A strongly acidic surface poses an awkward chemical problem: a binder has to cover its greasy side chains without stranding the neighboring carboxylates away from water. The target here, a putative calmodulin from Entamoeba (possibly a single domain), has just that mixture, and the binder is an antibody Fv.

Target sequence: MSLENEISQLVEAFYNFDKDQDGFITIDELKSILMDQGMCISNEEADEAVKEANPDADGYIDYKAFARFLVEACRE

Starting design: VH: QVQLVQSGAEVKKPGASVKVSCKASGYTFTDHFIHWVRQAPGQGLEWMGYISPEFSFKKYNEKFRGKATMTSDTSASTAYMELSSLRSDDTAVYYCARRDDESSSKFYWGQGTTVTVSS VL: DIVMTQSPSTLSASVGDRVTITCKASQDISNELAWYQQKPGKAPKLLISDASTLQSGVPSRFSGSGSGTEFTLTISSLQPDDFATYFCQQAKYTPLTFGQGTKLEIK

The predicted pose of the binder on its target:
Amino acid sequence: MSLENEISQLVEAFYNFDKDQDGFITIDELKSILMDQGMCISNEEADEAVKEANPDADGYIDYKAFARFLVEACRE
Amino acid sequence: QVQLVQSGAEVKKPGASVKVSCKASGYTFTDHFIHWVRQAPGQGLEWMGYISPEFSFKKYNEKFRGKATMTSDTSASTAYMELSSLRSDDTAVYYCARRDDESSSKFYWGQGTTVTVSS
Amino acid sequence: DIVMTQSPSTLSASVGDRVTITCKASQDISNELAWYQQKPGKAPKLLISDASTLQSGVPSRFSGSGSGTEFTLTISSLQPDDFATYFCQQAKYTPLTFGQGTKLEIK
Repeated sequence: MSLENEISQLVEAFYNFDKDQDGFITIDELKSILMDQGMCISNEEADEAVKEANPDADGYIDYKAFARFLVEACRE
Repeated sequence: QVQLVQSGAEVKKPGASVKVSCKASGYTFTDHFIHWVRQAPGQGLEWMGYISPEFSFKKYNEKFRGKATMTSDTSASTAYMELSSLRSDDTAVYYCARRDDESSSKFYWGQGTTVTVSS
Repeated sequence: DIVMTQSPSTLSASVGDRVTITCKASQDISNELAWYQQKPGKAPKLLISDASTLQSGVPSRFSGSGSGTEFTLTISSLQPDDFATYFCQQAKYTPLTFGQGTKLEIK
């Protein structure tokens, strides 16, 4: 699977969780999707990645920008 | 036309430090990780780690933890790798590289920076 | 860590020969393998990505095959410009790992 296909698949998963369709999801939703997609197999790795995601003051993450990062970061 | 241009060769004494730069062009710098790879004289290639410029996320090969420090400057589209407490066995060519968008096994490489550590 | 084992370590051959270099991964890496050529004092040059995809500007006498754990690089008719060191690299998992190299020498 190409890198772009992996990114698109992940973005689609995030989009399905984004009830407001505003391009943002919560930290908990991110972790749930990572578990479902089989990415970032440890909670410690997920927590480190989330810490670097620059969530906003309400704990929301811009998932389109973050998906490309995750696909490469989770190649443990 | 992705391009990675590295700083020039360095000659250092044992115990010193060195900072190698990798200036990126031809793409949005924050969209891709910068990997670092070294090659000691007459030896194979070793992956040292990567940095995500957008998220300042870093992963080091355990072998180089404590030896290498990777940073980036987004305003300059430049990644850096600093080597501390240099020893003669740190003598190598150091490369930066970026993964391709379509092929996960394809990388674009910098031209390499030779670091020589001698008394 | 995924160990990439190349064979042979050194290969002596003549212009016109067909040569094959083998790379074995310690775990399944799918097709996420690249082959590089390196000449003294130069950066590695990518020849093949995704196990078998020939890069632009690389002569058609180079080919790659394999998937999973075993991969081959073949030069169908060796030319003088082909005497160099060749490395495989897996790109599926970090740490990214390389074969130890095969030095292709003039017989």

Every structure and binding effect below is computed rather than measured, and could be mistaken. Residues are numbered sequentially along each chain, not by an antibody scheme. Each trial modifies the template, meaning the best design so far.

Problem: Could you tell me whether light-chain T94R improves predicted affinity?

Solution: No, predicted affinity drops. A small hydroxyl-bearing side chain in CDR-L3 becomes a long cation. Neither version settles into a reliable pose, so contacts cannot explain the drop.

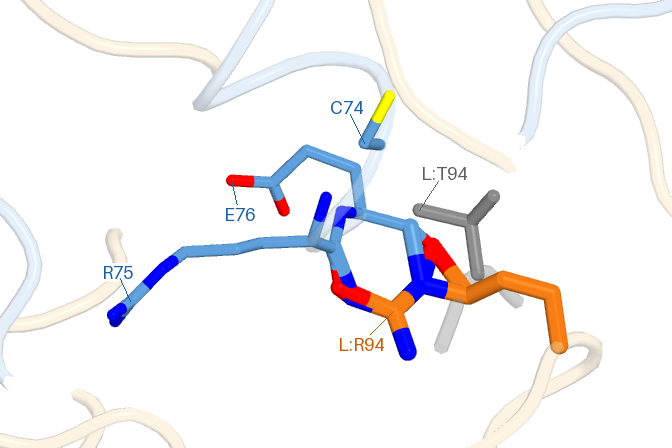
Light-chain T94R, with the old side chain in gray, the new one in orange, and target Cys74, Arg75 and Glu76 in blue. Each close-up shows one of several predicted models, with close polar atoms joined by dashes; the description keeps to bonds found in a majority of the models.

Problem: Relative to the template, would heavy-chain S56N + K58R + S104A be expected to raise or lower binding?

Solution: Raise it, most likely, and by a lot. A well-defined complex now appears. Heavy-chain Asn56 in CDR-H2 rests against target Glu52, and heavy-chain Ala104 in CDR-H3 meets target Leu3, plausibly a better partner for alanine than for polar serine. Heavy-chain Arg58 makes no lasting target contact. No substitution can be credited alone, and all three enter the template.

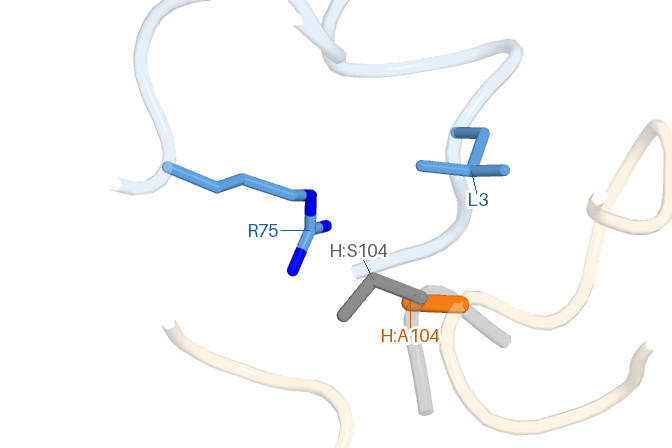
Heavy-chain S104A beside target Leu3 and Arg75.

Problem: Is heavy-chain E54V + R99Y + E102N likely to make the binder stickier?

Solution: No, it is predicted to be far less sticky, with no dependable pose. In the template, heavy-chain Arg99 lies against target Leu3 and forms a salt bridge with target Glu72, which neutral tyrosine cannot replace. Heavy-chain Glu102 shares a backbone hydrogen bond with target Leu3, while heavy-chain Glu54 only grazes the surface. Losing the bridge is a plausible, though unisolated, cause.

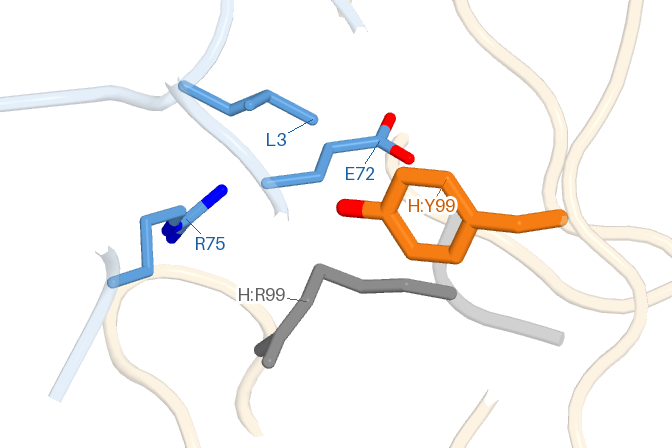
Heavy-chain R99Y with target Leu3, Glu72 and Arg75.

Problem: Should I prioritize heavy-chain E54M + F55I together with light-chain E32Y?

Solution: No, deprioritize it; modelled binding falls sharply and the pose becomes uncertain. Heavy-chain Phe55 normally occupies a hydrophobic patch of target Ala49, Ala53, Ala65, Phe66 and Phe69. Isoleucine is greasy too, but may fill that space less well than a flat ring. The variant also gives up the salt bridge from light-chain Glu32 to target Arg75.

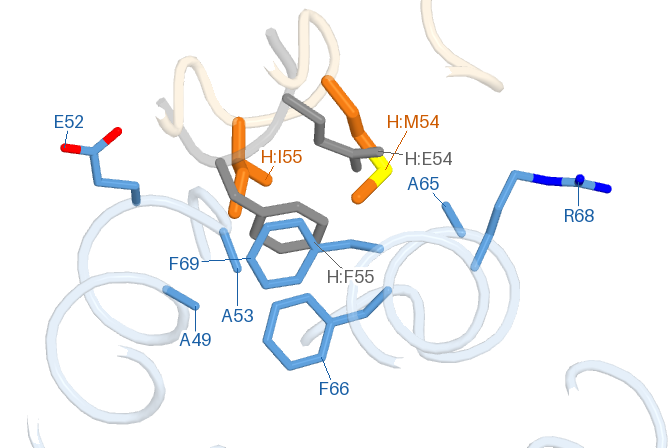
Heavy-chain E54M + F55I near target Ala49, Ala53, Ala65, Phe66 and Phe69.

Problem: Is heavy-chain F33Y + D100I with light-chain K92L expected to increase affinity?

Solution: No; a large decrease is expected, and no clear pose remains. Heavy-chain Phe33 in CDR-H1 sits against target Phe69, Glu72 and Ala73, where an added hydroxyl might be hard to bury. Heavy-chain Asp100 hardly reaches target Leu3, and light-chain Lys92 hydrogen-bonds to target Arg75 through its backbone. Any of the substitutions could contribute.

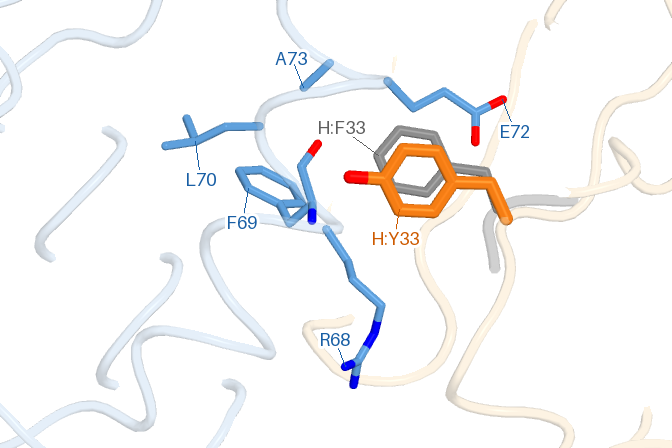
Heavy-chain F33Y, laid onto the template's pose, near target Phe69, Glu72 and Ala73.

Problem: Which direction does binding move with heavy-chain E54R?

Solution: Nowhere; the prediction stays about flat, and the template is kept. The glutamate skims target Glu52, Ala53, Ala65 and Arg68, whereas arginine leans on Ala65. That a charge reversal matters so little suggests a peripheral position.

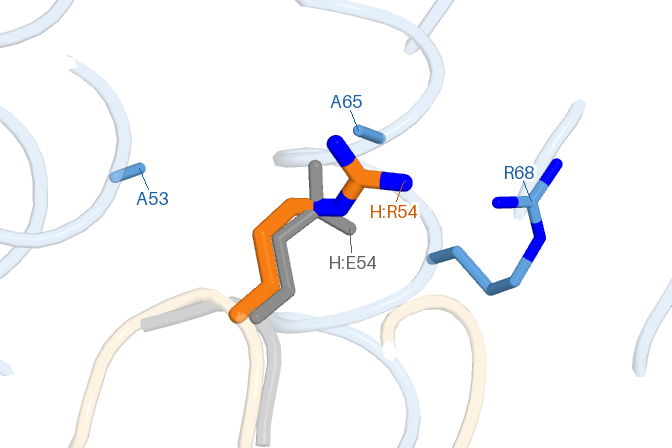
Heavy-chain E54R with target Ala53, Ala65 and Arg68.

Problem: Could you tell me whether heavy-chain F33N + E54V with light-chain E32W improves affinity?

Solution: No, computed affinity drops steeply, and the binder has no settled placement. Small, polar asparagine replaces the heavy-chain Phe33 ring that meets target Phe69, and tryptophan removes the light-chain charge that pairs with target Arg75. Either loss could be costly.

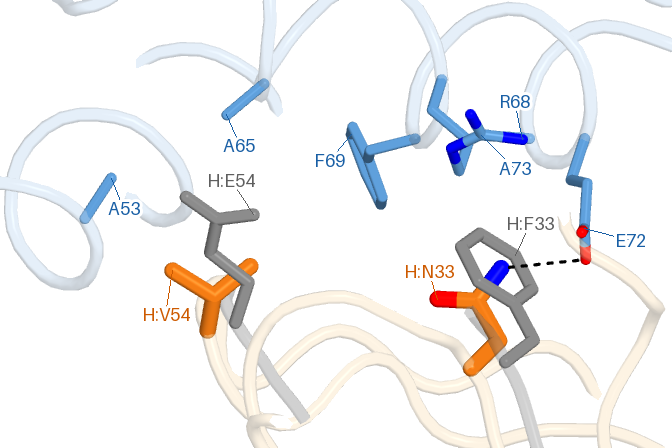
Heavy-chain F33N + E54V near target Ala65, Arg68, Phe69 and Glu72.

Problem: Would light-chain T94W be expected to raise or lower binding relative to the template?

Solution: Lower it, most likely, and severely. Light-chain Thr94 holds the backbone of target Arg75 with both its own backbone and its hydroxyl. Tryptophan lacks that hydroxyl and may crowd the target's tail, which could explain why no reliable pose survives.

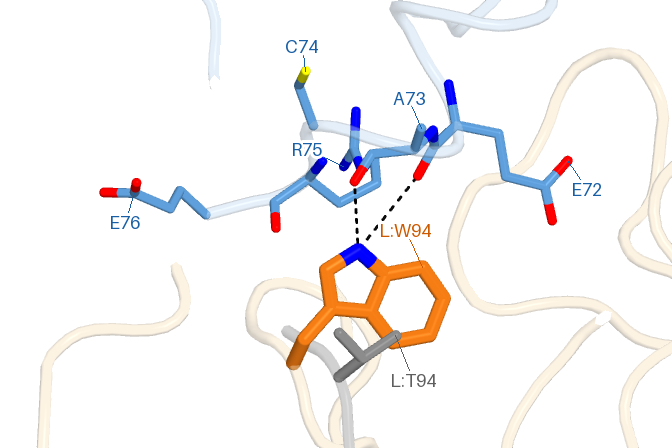
Light-chain T94W beside target residues Glu72 through Glu76.

Problem: Is heavy-chain E54Q + R99H + A104D likely to make the binder stickier?

Solution: No, the prediction is much less sticky, with the pose unresolved. Histidine is shorter than heavy-chain Arg99 and mostly neutral, so it probably cannot keep the bridge to target Glu72. Aspartate meanwhile puts a charge where heavy-chain Ala104 touches the nonpolar target Leu3.

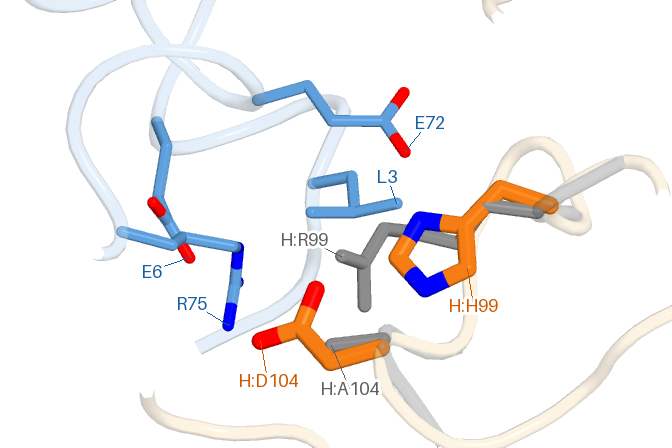
Heavy-chain R99H + A104D, laid onto the template's pose, with target Leu3, Glu6, Glu72 and Arg75.

Problem: Should I prioritize heavy-chain F33W + E54N + F57V when choosing binders to make?

Solution: No, deprioritize it; predicted binding falls a long way, leaving no trustworthy pose. Heavy-chain Phe33 and Phe57 both press on target Phe69, and the latter also reaches target Glu45. Enlarging one ring while removing the other may spoil this aromatic cluster.

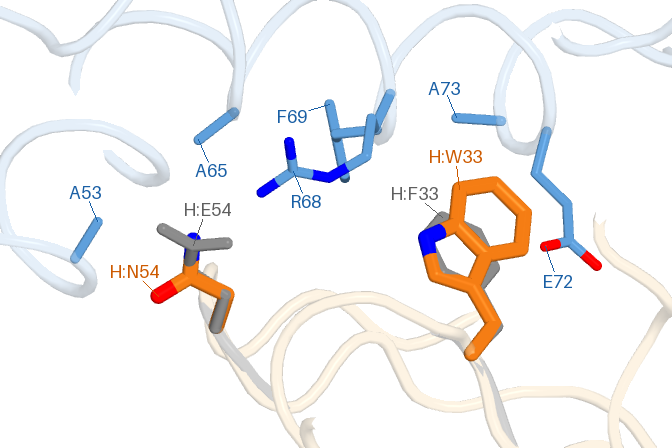
Heavy-chain F33W + E54N, laid onto the template's pose, near target Ala65, Arg68, Phe69 and Glu72.

Problem: Is heavy-chain A104Q expected to increase affinity?

Solution: No; a large decrease is expected. Replacing the methyl group beside target Leu3 with a longer, polar amide is enough to unsettle the whole pose. This part of CDR-H3 seems to prefer something small and nonpolar, consistent with the poorer designs carrying serine or aspartate there.

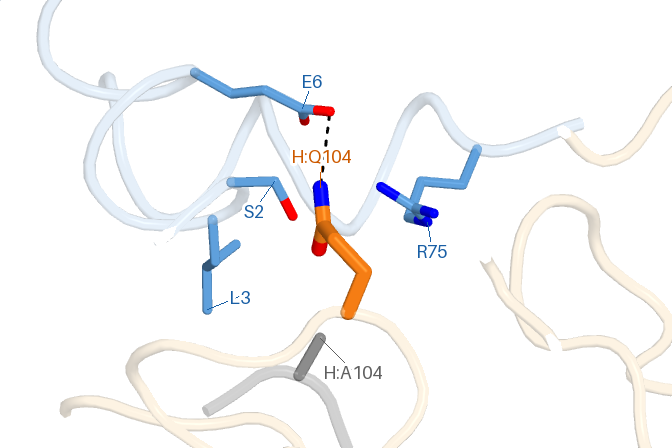
Heavy-chain A104Q with target Ser2, Leu3, Glu6 and Arg75.

Problem: Which direction does binding move with heavy-chain F55L + E102F and light-chain K92Y?

Solution: Steeply downward in the prediction, with no convincing pose. Leucine, like isoleucine earlier, may fit the target's hydrophobic patch less well than heavy-chain Phe55. However, the new rings replace heavy-chain Glu102 and light-chain Lys92, whose backbones bond to target Leu3 and Arg75 respectively, so disturbed loops could also be responsible.

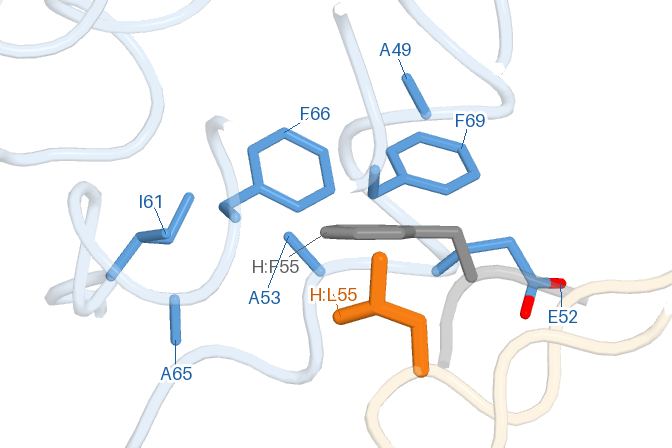
Heavy-chain F55L among target Ala49, Ala53, Ile61, Ala65, Phe66 and Phe69.

Problem: Could you tell me whether heavy-chain D101L improves affinity?

Solution: Yes, predicted affinity improves. The CDR-H3 aspartate only brushes target Leu3 and Glu4, whereas leucine nestles against both and makes backbone-to-backbone hydrogen bonds with them. Trading a negative charge near that glutamate for hydrophobic surface probably lets the loop approach more closely.

Other contacts shift too. Heavy-chain Asp31 now packs against target Arg68, while heavy-chain Phe57 leaves target Glu45. Target Leu3 loses its backbone bond with heavy-chain Glu102 and its contact with heavy-chain Ala104. D101L joins the template.

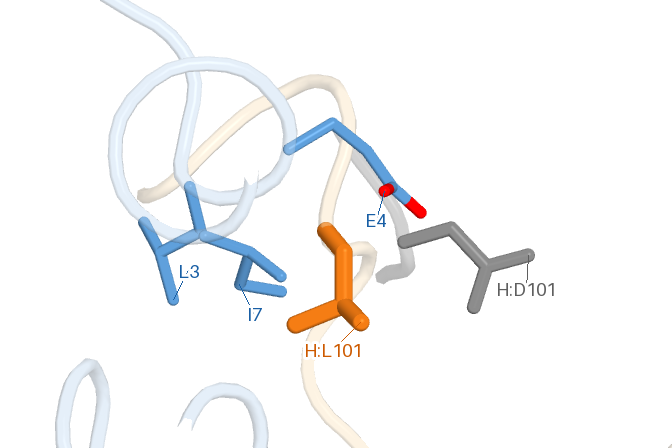
Heavy-chain D101L with target Leu3, Glu4 and Ile7.

Problem: Relative to this template, would light-chain T94D be expected to raise or lower binding?

Solution: Lower it, most likely, by a wide margin. The pose persists, and aspartate lies against target Arg75 and keeps the backbone-to-backbone bond. But the threonine hydroxyl's hydrogen bond is gone, and light-chain Tyr93 loses contact with target Glu76. A carboxylate may also be unwelcome near the target's acidic end.

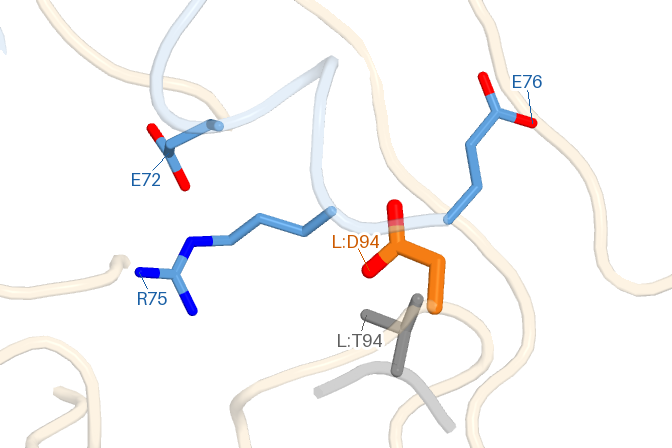
Light-chain T94D with target Glu72, Arg75 and Glu76.

Problem: Is heavy-chain D31N likely to make the binder stickier?

Solution: No, predicted binding is essentially unchanged. This CDR-H1 position still rests on target Arg68, with a hydrogen bond replacing the salt bridge. A neutral polar partner apparently serves about as well, and the template keeps aspartate.

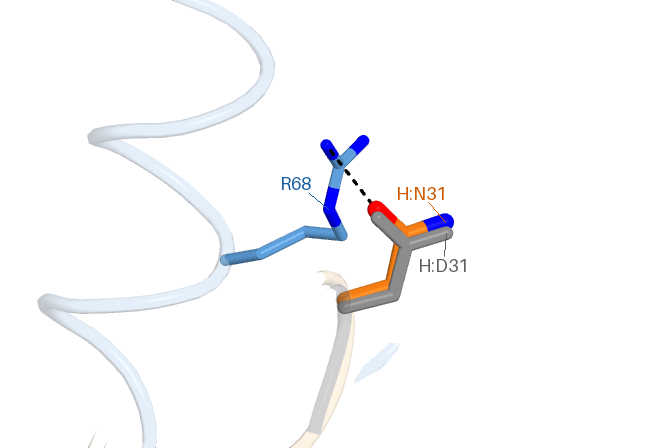
Heavy-chain D31N beside target Arg68.

The best design overall carries heavy-chain S56N + K58R + D101L + S104A and the original light chain. It has a confidently modelled interface and is predicted to bind far better than the start.

Final design: VH: QVQLVQSGAEVKKPGASVKVSCKASGYTFTDHFIHWVRQAPGQGLEWMGYISPEFNFRKYNEKFRGKATMTSDTSASTAYMELSSLRSDDTAVYYCARRDLESASKFYWGQGTTVTVSS VL: DIVMTQSPSTLSASVGDRVTITCKASQDISNELAWYQQKPGKAPKLLISDASTLQSGVPSRFSGSGSGTEFTLTISSLQPDDFATYFCQQAKYTPLTFGQGTKLEIK

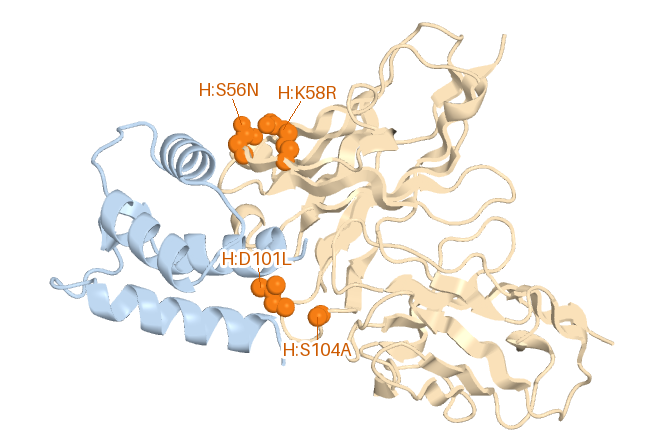
The whole final complex, with the target in pale blue, the binder in pale orange and the side chains that differ from the start as orange spheres.

Against this target, the predictions favor an aromatic center: heavy-chain Phe33, Phe55 and Phe57 gathered around target Phe69. Opposite charges line the rim, with heavy-chain Arg99 and Lys59 meeting target Glu72 and Glu76, and light-chain Glu32 meeting target Arg75. The case for these residues rests on contacts and combined substitutions, so their individual worth is uncertain.

Single substitutions speak more directly. They favor hydrophobic leucine over aspartate at heavy-chain 101, against target Leu3 and Glu4; small alanine over glutamine at heavy-chain 104; and threonine at light-chain 94, whose hydroxyl reaches the backbone of target Arg75. Heavy-chain 54 accepts glutamate or arginine, and heavy-chain 31 aspartate or asparagine. The predictions argue against resizing the central rings, removing the salt bridges to target Glu72 and Arg75, or putting bulky or charged side chains at heavy-chain 104 or light-chain 94.